The target was the PEPxxWA-CTERM sorting domain-containing protein from Rhodocyclus.

Target sequence: MTHSLRKKAVGVAVMLGLAAASLAPLQASATTYDLGVNPSFADTVTYKVKGTFEDLFTFTLNPAADLAAQGVALNFTKFSNITGGTFQLFSGIPGSKQATSIGTSVSLNNIEHDYFKLSSGDYFFNVRGKVDGTGGGSYIFSLVATPVPEPGEWALLLSGLGLIGTMIRRRSRSLGA

Starting minibinder: DDDDDEDEKEEIKEEIKEQLKKIAKLLKFQMKKLFRKRGGKDDPDKVKEVLVDAVDDLLDEIEEFLKANA

This is the structural model for those sequences.
């Protein structure tokens, strides 16, 4: 009877070890981006090899701020694809046991997600997914820490949209030339 | 044979247009928030330049990918 319990314990350890070893060849990738204090960030992240990824975007809020994030997977059917791409906000430091999720996981579906009245402190986004395109996969992630808007900022916003519109038109002509 | 190739090429062109629309939507989000965040203290032209450069890098990546699979 004692031999049976020992075999069970060894069998469980071997199964857990093999499962862990079997998951390692899936080419998991993790990159940490330090965005600094009260970030204004947008960048494209590209993976050329299939596998899961878990990218961390770390930042600090000082003072307290509203935060807005938006992410989108750039999927080209067979050639570039991310399956199940999401982002999730946490307070704290990555890897700390004190790290606490804020809100829910959000799909990389190009829809703005807002977080209001976040206290000053350390935060990170965890962006995860599975790259399964034959040429890889890409996403864009953007986040902005913003104070409460003042009344005059409406005029500035409208002017900024006008500038973007003229730049898009000018750029199209330059690319055609 | 040739019909399958033409359908696949047209589908790829339509998907490129769709990704460009996604990029444009994200740029509008970023500009809206940056104008609200800064209240006129930061240089919005500098932020806009960074976003345009990111779009250019993405378009270059797409072009390189299409060339490799042509």
């Amino acid at each position: 009877m004692t031999h049976s319990l020992r075999k069970k314990a060894v069998g469980v350890a071997v199964m857990l070890g093999l499962a862990a070893a079997s998951l390692a060849p899936l080419q998991a990738s993790a990159t940490t981006y330090d965005l600094g204090v009260n970030p204004s960030f947008a960048d494209t992240v590209t993976y050329k090899v299939k596998g899961t990824f878990e990218d961390l975007f770390t930042f600090t809020l000082n003072p307290a701020a509203d935060l807005a994030a938006q992410g989108v997977a750039l999927n080209f059917t067979k050639f570039s694809n991310i399956t199940g791409g999401t982002f999730q906000l946490f307070s704290g430091i990555p890897g700390s046991k004190q790290a606490t999720s804020i809100g829910t996981s959000v799909s990389l579906n190009n829809i703005e997600h807002d977080y209001f009245k976040l206290s000053s402190g350390d935060y990170f986004f965890n962006v995860r997914g599975k790259v399964d395109g034959t040429g890889g996969g890409s996403y864009i992630f953007s986040l902005v820490a913003t104070p409460v808007p003042e009344p005059g900022e409406w005029a500035l916003l409208l002017s900024g949209l006008g500038l973007i519109g003229t730049m898009i038109r000018r750029r199209s002509r330059s690319l055609g030339a | 044979d040739d019909d399958d190739d033409e359908d696949e090429k047209e589908e790829i062109k339509e998907e490129i247009k769709e990704q460009l629309k996604k990029i444009a939507k994200l740029l509008k989000f970023q500009m809206k928030k940056l104008f609200r965040k800064r209240g006129g203290k930061d240089d919005p032209d500098k932020v806009k330049e960074v976003l345009v450069d990111a779009v250019d890098d993405l378009l270059d990546e797409i072009e390189e990918f299409l060339k490799a699979n042509a």

All structures and outcomes below were predicted by computation, not measured.

## Trial 1

The substitutions were K to H at position 25, F to L at 29 and L to Y at 34. Binder K25 had hydrogen-bonded to target N110, F29 had rested on target A68, A69, Q70, E112 and S142, and L34 had grazed target S40 and V144. Against the starting design, the variant was predicted to be a poorer binder. It had no reliable pose, so the cause was unclear.

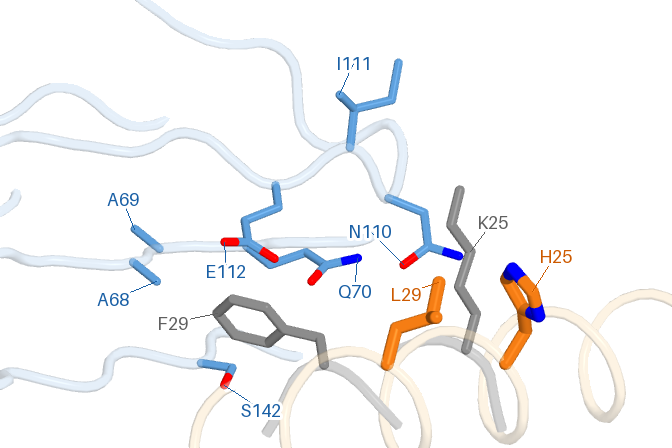
F to L at 29 and K to H at 25 near target Q70, N110 and E112, with old side chains gray, new ones orange and target residues blue. These views use one predicted model apiece and draw its polar contacts as dashes; only those that persist from model to model count as bonds in the text.

## Trial 2

E to L at position 15 accompanied M to A at 31. Binder E15 had touched target F76 and hydrogen-bonded to the T77 backbone; M31 had no lasting contact. The substitutions left an equally good binder in the model and were not kept. The pose shifted and L15 touched only T77, suggesting the hydrogen bond was dispensable.

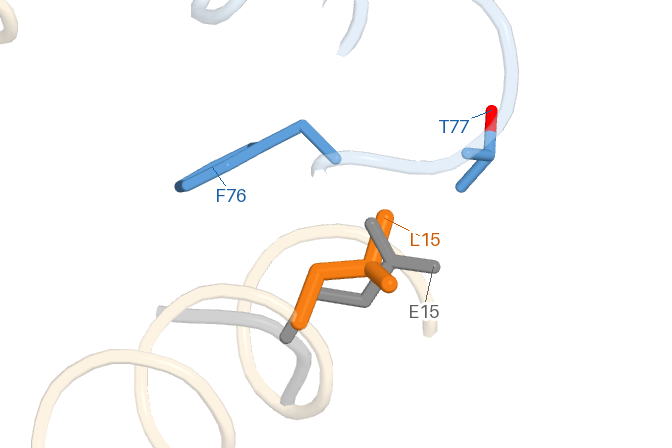
E to L at 15, with target F76 and T77.

## Trial 3

F to A at position 29, F to I at 35, R to Q at 36 and E to D at 64 were evaluated together. Besides F29, only binder E64 had reached the target, brushing K48. The result was a looser predicted binder than the running best. No dependable pose emerged; losing the ring at 29 was one possible cause.

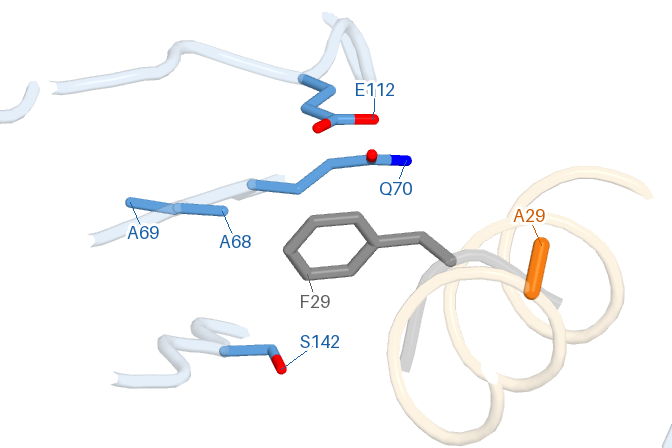
F to A at 29, with target A68, Q70 and S142.

## Trial 4

F to L at position 29 was tested alone, replacing the ring that lay on the target's A68–Q70 strand. Predicted binding weakened relative to the running best, and the pose was uncertain. Leucine is also hydrophobic, so this patch probably needed the ring's broad, flat shape.

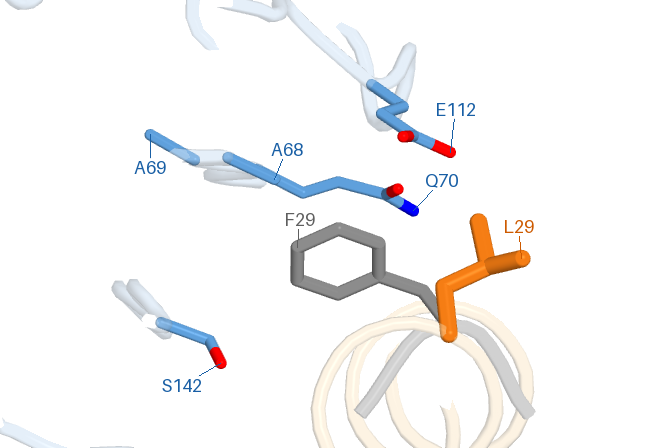
F to L at 29, with target A68, Q70 and S142.

## Trial 5

This trial combined E to Y at position 15, F to M at 29 and N to E at 69. Binder E15 and F29 held their starting contacts, while N69 had none. Modeling suggested that the binder lost affinity. No pose was trustworthy; flexible methionine may also have been a poor stand-in for the ring.

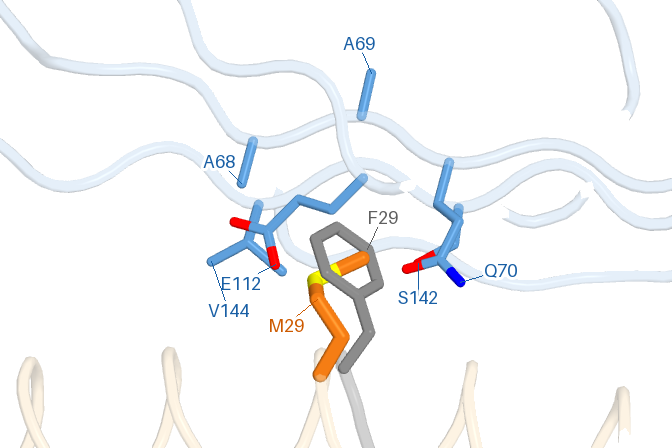
F to M at 29, with target A68, Q70 and V144.

## Trial 6

The substitutions were R to N at position 38, V to Y at 50 and F to Y at 65. Of these, only binder F65 had a steady contact, with target F79. The set was expected to raise affinity and became the running best. In a shifted pose, Y65 met target F76 and F79, and Y50 grazed target A42. Wider aromatic packing may have helped, though no substitution was isolated.

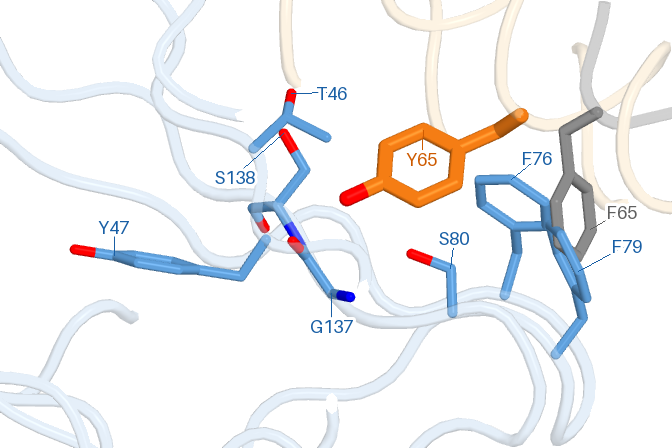
F to Y at 65, with target F76 and F79.

## Trial 7

Q to E at position 19 joined E to Q at 61 and A to Y at 68. Binder Q19 had lain against target L74 and F76, hydrogen-bonding to the N75 backbone; E61 and A68 had skimmed target T46 and F79, respectively. Against the running best, binding was predicted to be essentially unchanged, and the set was dropped. Similarly shaped E19 preserved the old contacts, Q61 hydrogen-bonded to target S138, and Y68 settled on F79. These additions did not explain the flat result.

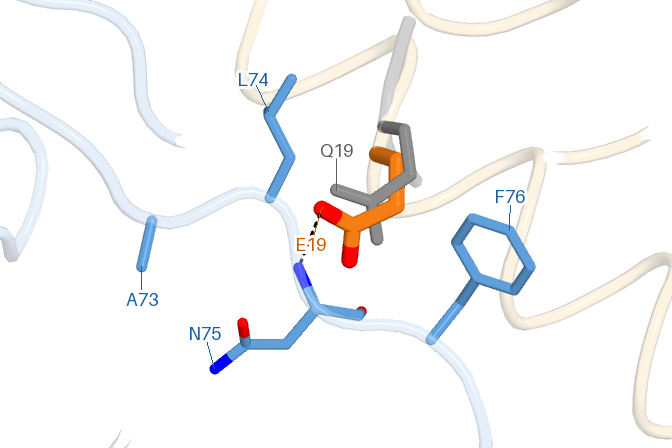
Q to E at 19, with target L74, N75 and F76.

## Trial 8

Q to H at position 19, Q to N at 30 and E to K at 64 came together. Binder Q19 and Q30 had hydrogen-bonded to target N75 and S142, respectively, and E64 had brushed target K48. The substitutions left a much weaker predicted binder, without a credible pose. Disrupted hydrogen bonds or repulsion between K64 and K48 could have contributed.

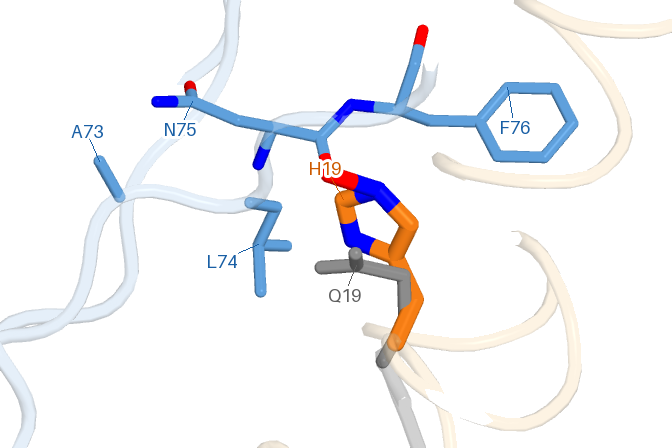
Q to H at 19, with target L74, N75 and F76.

## Trial 9

Q to L at position 30 and E to Q at 61 were evaluated, replacing residues that had bonded to target S142 and skimmed target T46. The result was a tighter predicted binder and the new running best. Binder L30 packed against target A42 and S142, while Q61 hydrogen-bonded to target S80 and S138. Leucine plausibly suited these small side chains, and a neutral amide the serines, but their shares were unresolved.

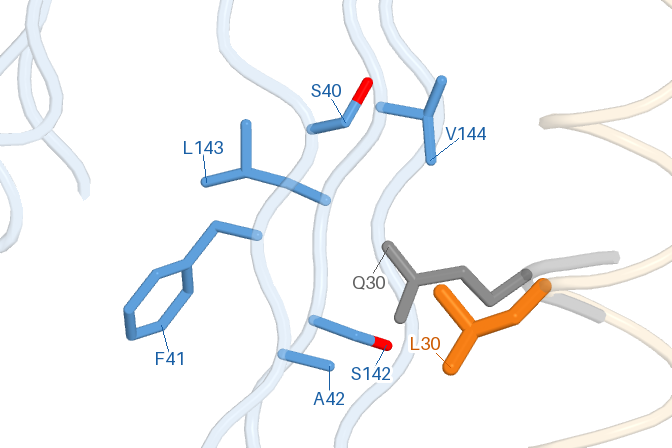
Q to L at 30, with target A42 and S142.

## Trial 10

I to V at position 23 was paired with A to Y at 68. Binder I23 had lightly touched target L74 and I140, and A68 had skimmed target F79. Predicted binding improved, and both were carried forward. V23 sat more firmly on L74 and I140, and Y68 packed against F79. Closer hydrophobic packing was a plausible reason, although Y68 had also appeared in neutral trial 7.

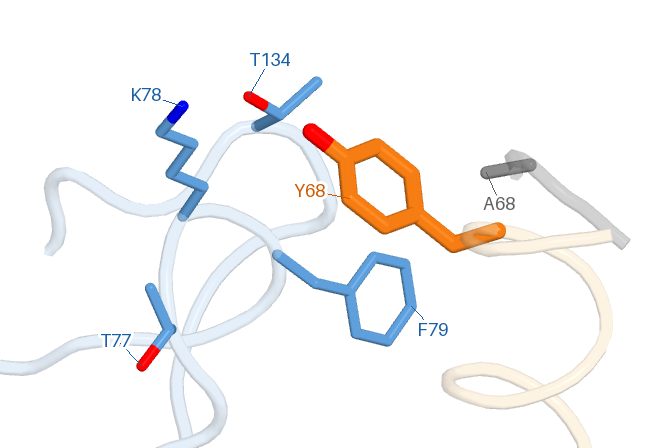
A to Y at 68, with target K78 and F79.

## Trial 11

The substitutions were K to N at position 33, R to K at 36, K to A at 37 and A to Q at 70. Binder K33 had formed salt bridges with target E112 and D114, and K37 had hydrogen-bonded to target S40 and nearby backbone; the others had no stable contact. Modeling suggested that the binder gained affinity, and all were kept. N33 hydrogen-bonded to E112, binder F29 and L34 packed against target V144, and binder K46 bonded to S40. Shorter side chains perhaps let the helix seat better.

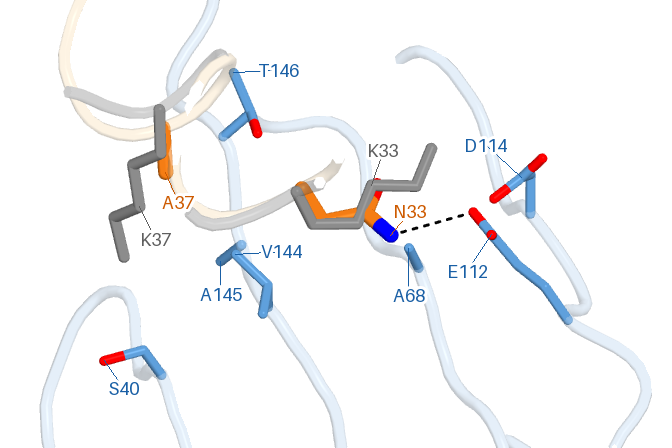
K to N at 33 and K to A at 37, with target S40, E112 and V144.

## Trial 12

Q to R at position 19 accompanied A to L at 54. Binder Q19 had bonded to the target's N75 backbone, and A54 had grazed target T44. The pair was expected to lower affinity and was discarded. R19 bonded to the target's L74 backbone instead, and L54 reached target I140. Long arginine may have fitted poorly, but leucine could not be excluded as the cause.

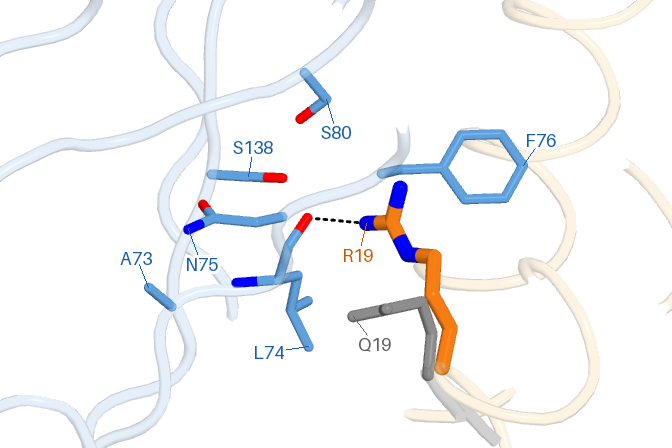
Q to R at 19, with target L74, N75 and F76.

## Trial 13

This trial combined V to A at position 23, K to F at 32, Y to Q at 50 and D to T at 57. Binder V23 had brushed target I140, K32 had paired with target E112, Y50 had covered target S40–A42, and D57 had hydrogen-bonded to target T44. Against the running best, the variant was predicted to be a far poorer binder. A23 and F32 made no lasting contact, Q50 kept only an S40 backbone bond, and T57 merely touched T44. Losing both tyrosine packing and the salt bridge probably contributed.

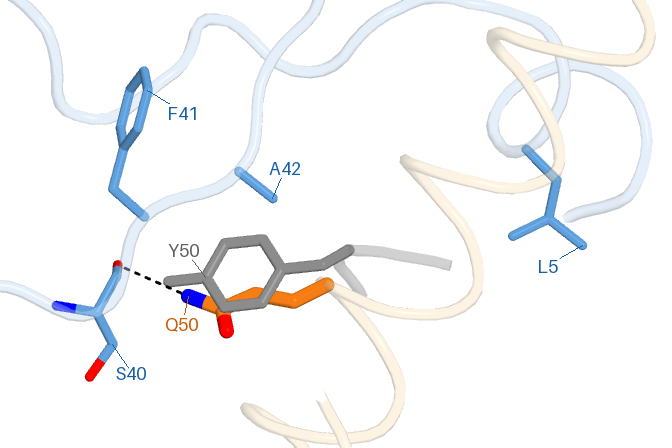
Y to Q at 50, with target S40, F41 and A42.

## Trial 14

The substitutions were F to P at position 29, D to Y at 45, E to T at 49 and Y to K at 50. Binder F29 and Y50 had packed broadly against target strands; D45 and E49 had no persistent contact. The set left a much weaker binder in the model, with no reliable pose. Both rings were gone, and proline likely distorted the first helix.

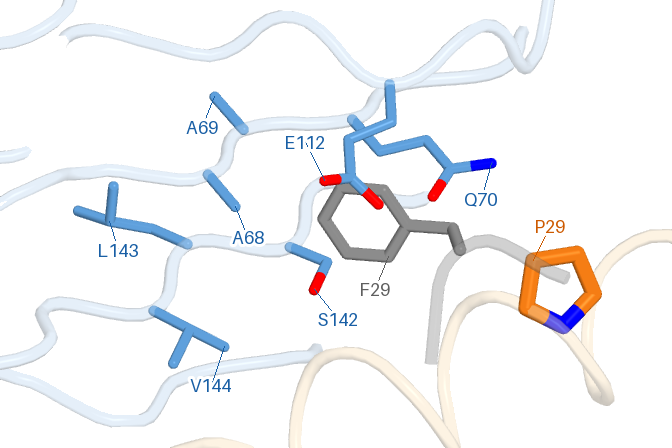
F to P at 29, with target A68, Q70 and V144.

## Trial 15

L to T at position 34 was evaluated alone, replacing a residue packed against target V144. The result was a looser predicted binder than the running best. T34 only grazed target S40 and V144, and binder K46 and Y50 lost hydrogen bonds to S40. Threonine was probably too short and polar for this spot.

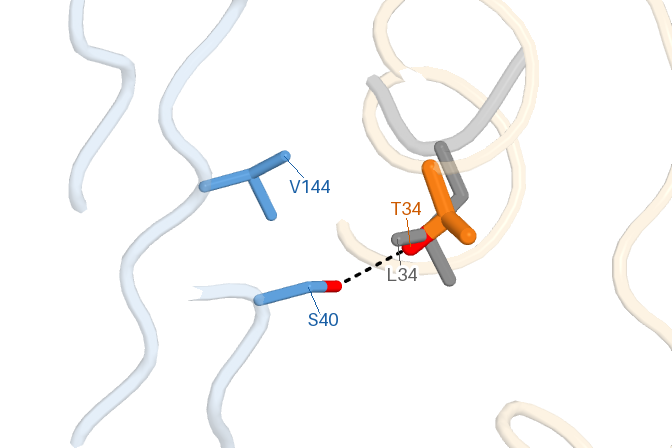
L to T at 34, with target S40 and V144.

## Trial 16

A to I at position 54 replaced a second-helix residue that had grazed target T44. Predicted binding improved, making this the running best. I54 packed against target A42 and I140, probably filling a hydrophobic gap that alanine left open. Leucine in trial 12 had reached only I140, so shape may also have mattered.

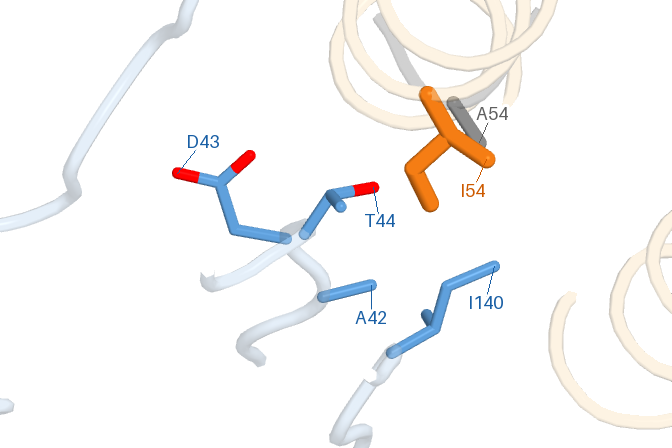
A to I at 54, with target A42, T44 and I140.

## Trial 17

D to M at position 53 joined I to V at 62. Binder D53 had skimmed target D43, and I62 had rested on target F76. Modeling suggested that the binder retained its affinity, and neither was kept. M53 packed against D43 and V62 still met F76, but binder I54 lost target A42, perhaps offsetting any benefit.

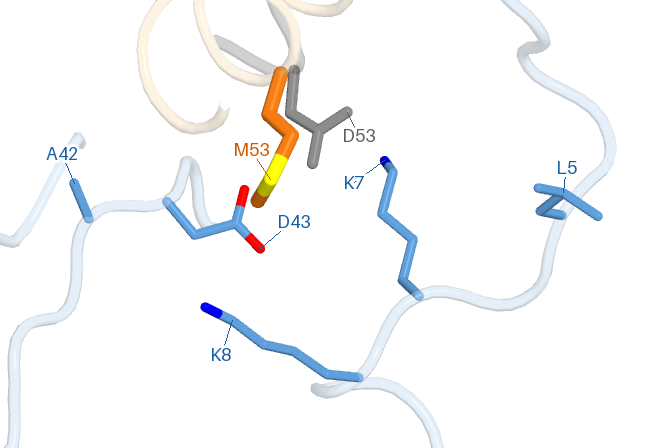
D to M at 53, with target A42 and D43.

## Final design and target preferences

The best design came from trial 16. It had a confidently modeled interface and was predicted to bind far better than the start.

Final sequence: DDDDDEDEKEEIKEEIKEQLKKVAKLLKFLMKNLFKANGGKDDPDKVKEYLVDIVDDLLDQIEEYLKYNQ

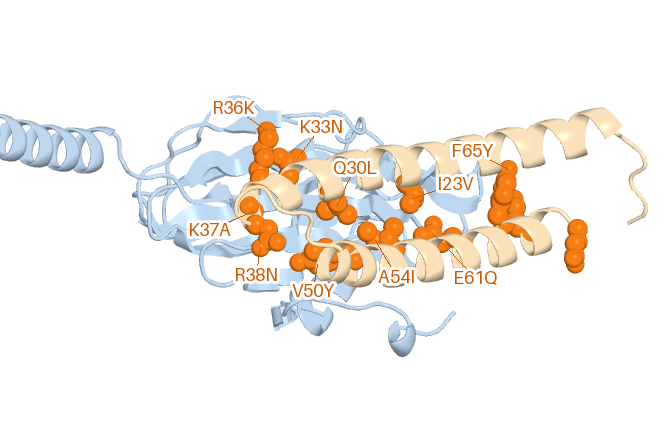
The final complex, with the target pale blue, the binder pale orange and side chains differing from the start as orange spheres.

The predictions favored hydrophobic packing from both binder helices onto the target's strands. Single substitutions gave the clearest evidence: phenylalanine at binder position 29 over target A68–Q70, leucine at 34 against target V144, and isoleucine at 54 against target A42 and I140.

Grouped substitutions supported, less certainly, leucine at binder position 30 near target A42, tyrosine at 50 over target S40–A42, and tyrosines at 65 and 68 around target F79. Polar contacts completed the interface: binder Q19 with the target's N75 backbone, Q61 with target S138, and K32 and N33 with target E112.

The predictions argued against giving up the ring at 29 or placing a small polar residue at 34. Replacing Y50, or putting histidine or arginine at 19, was also disfavored, though only in combination with other substitutions.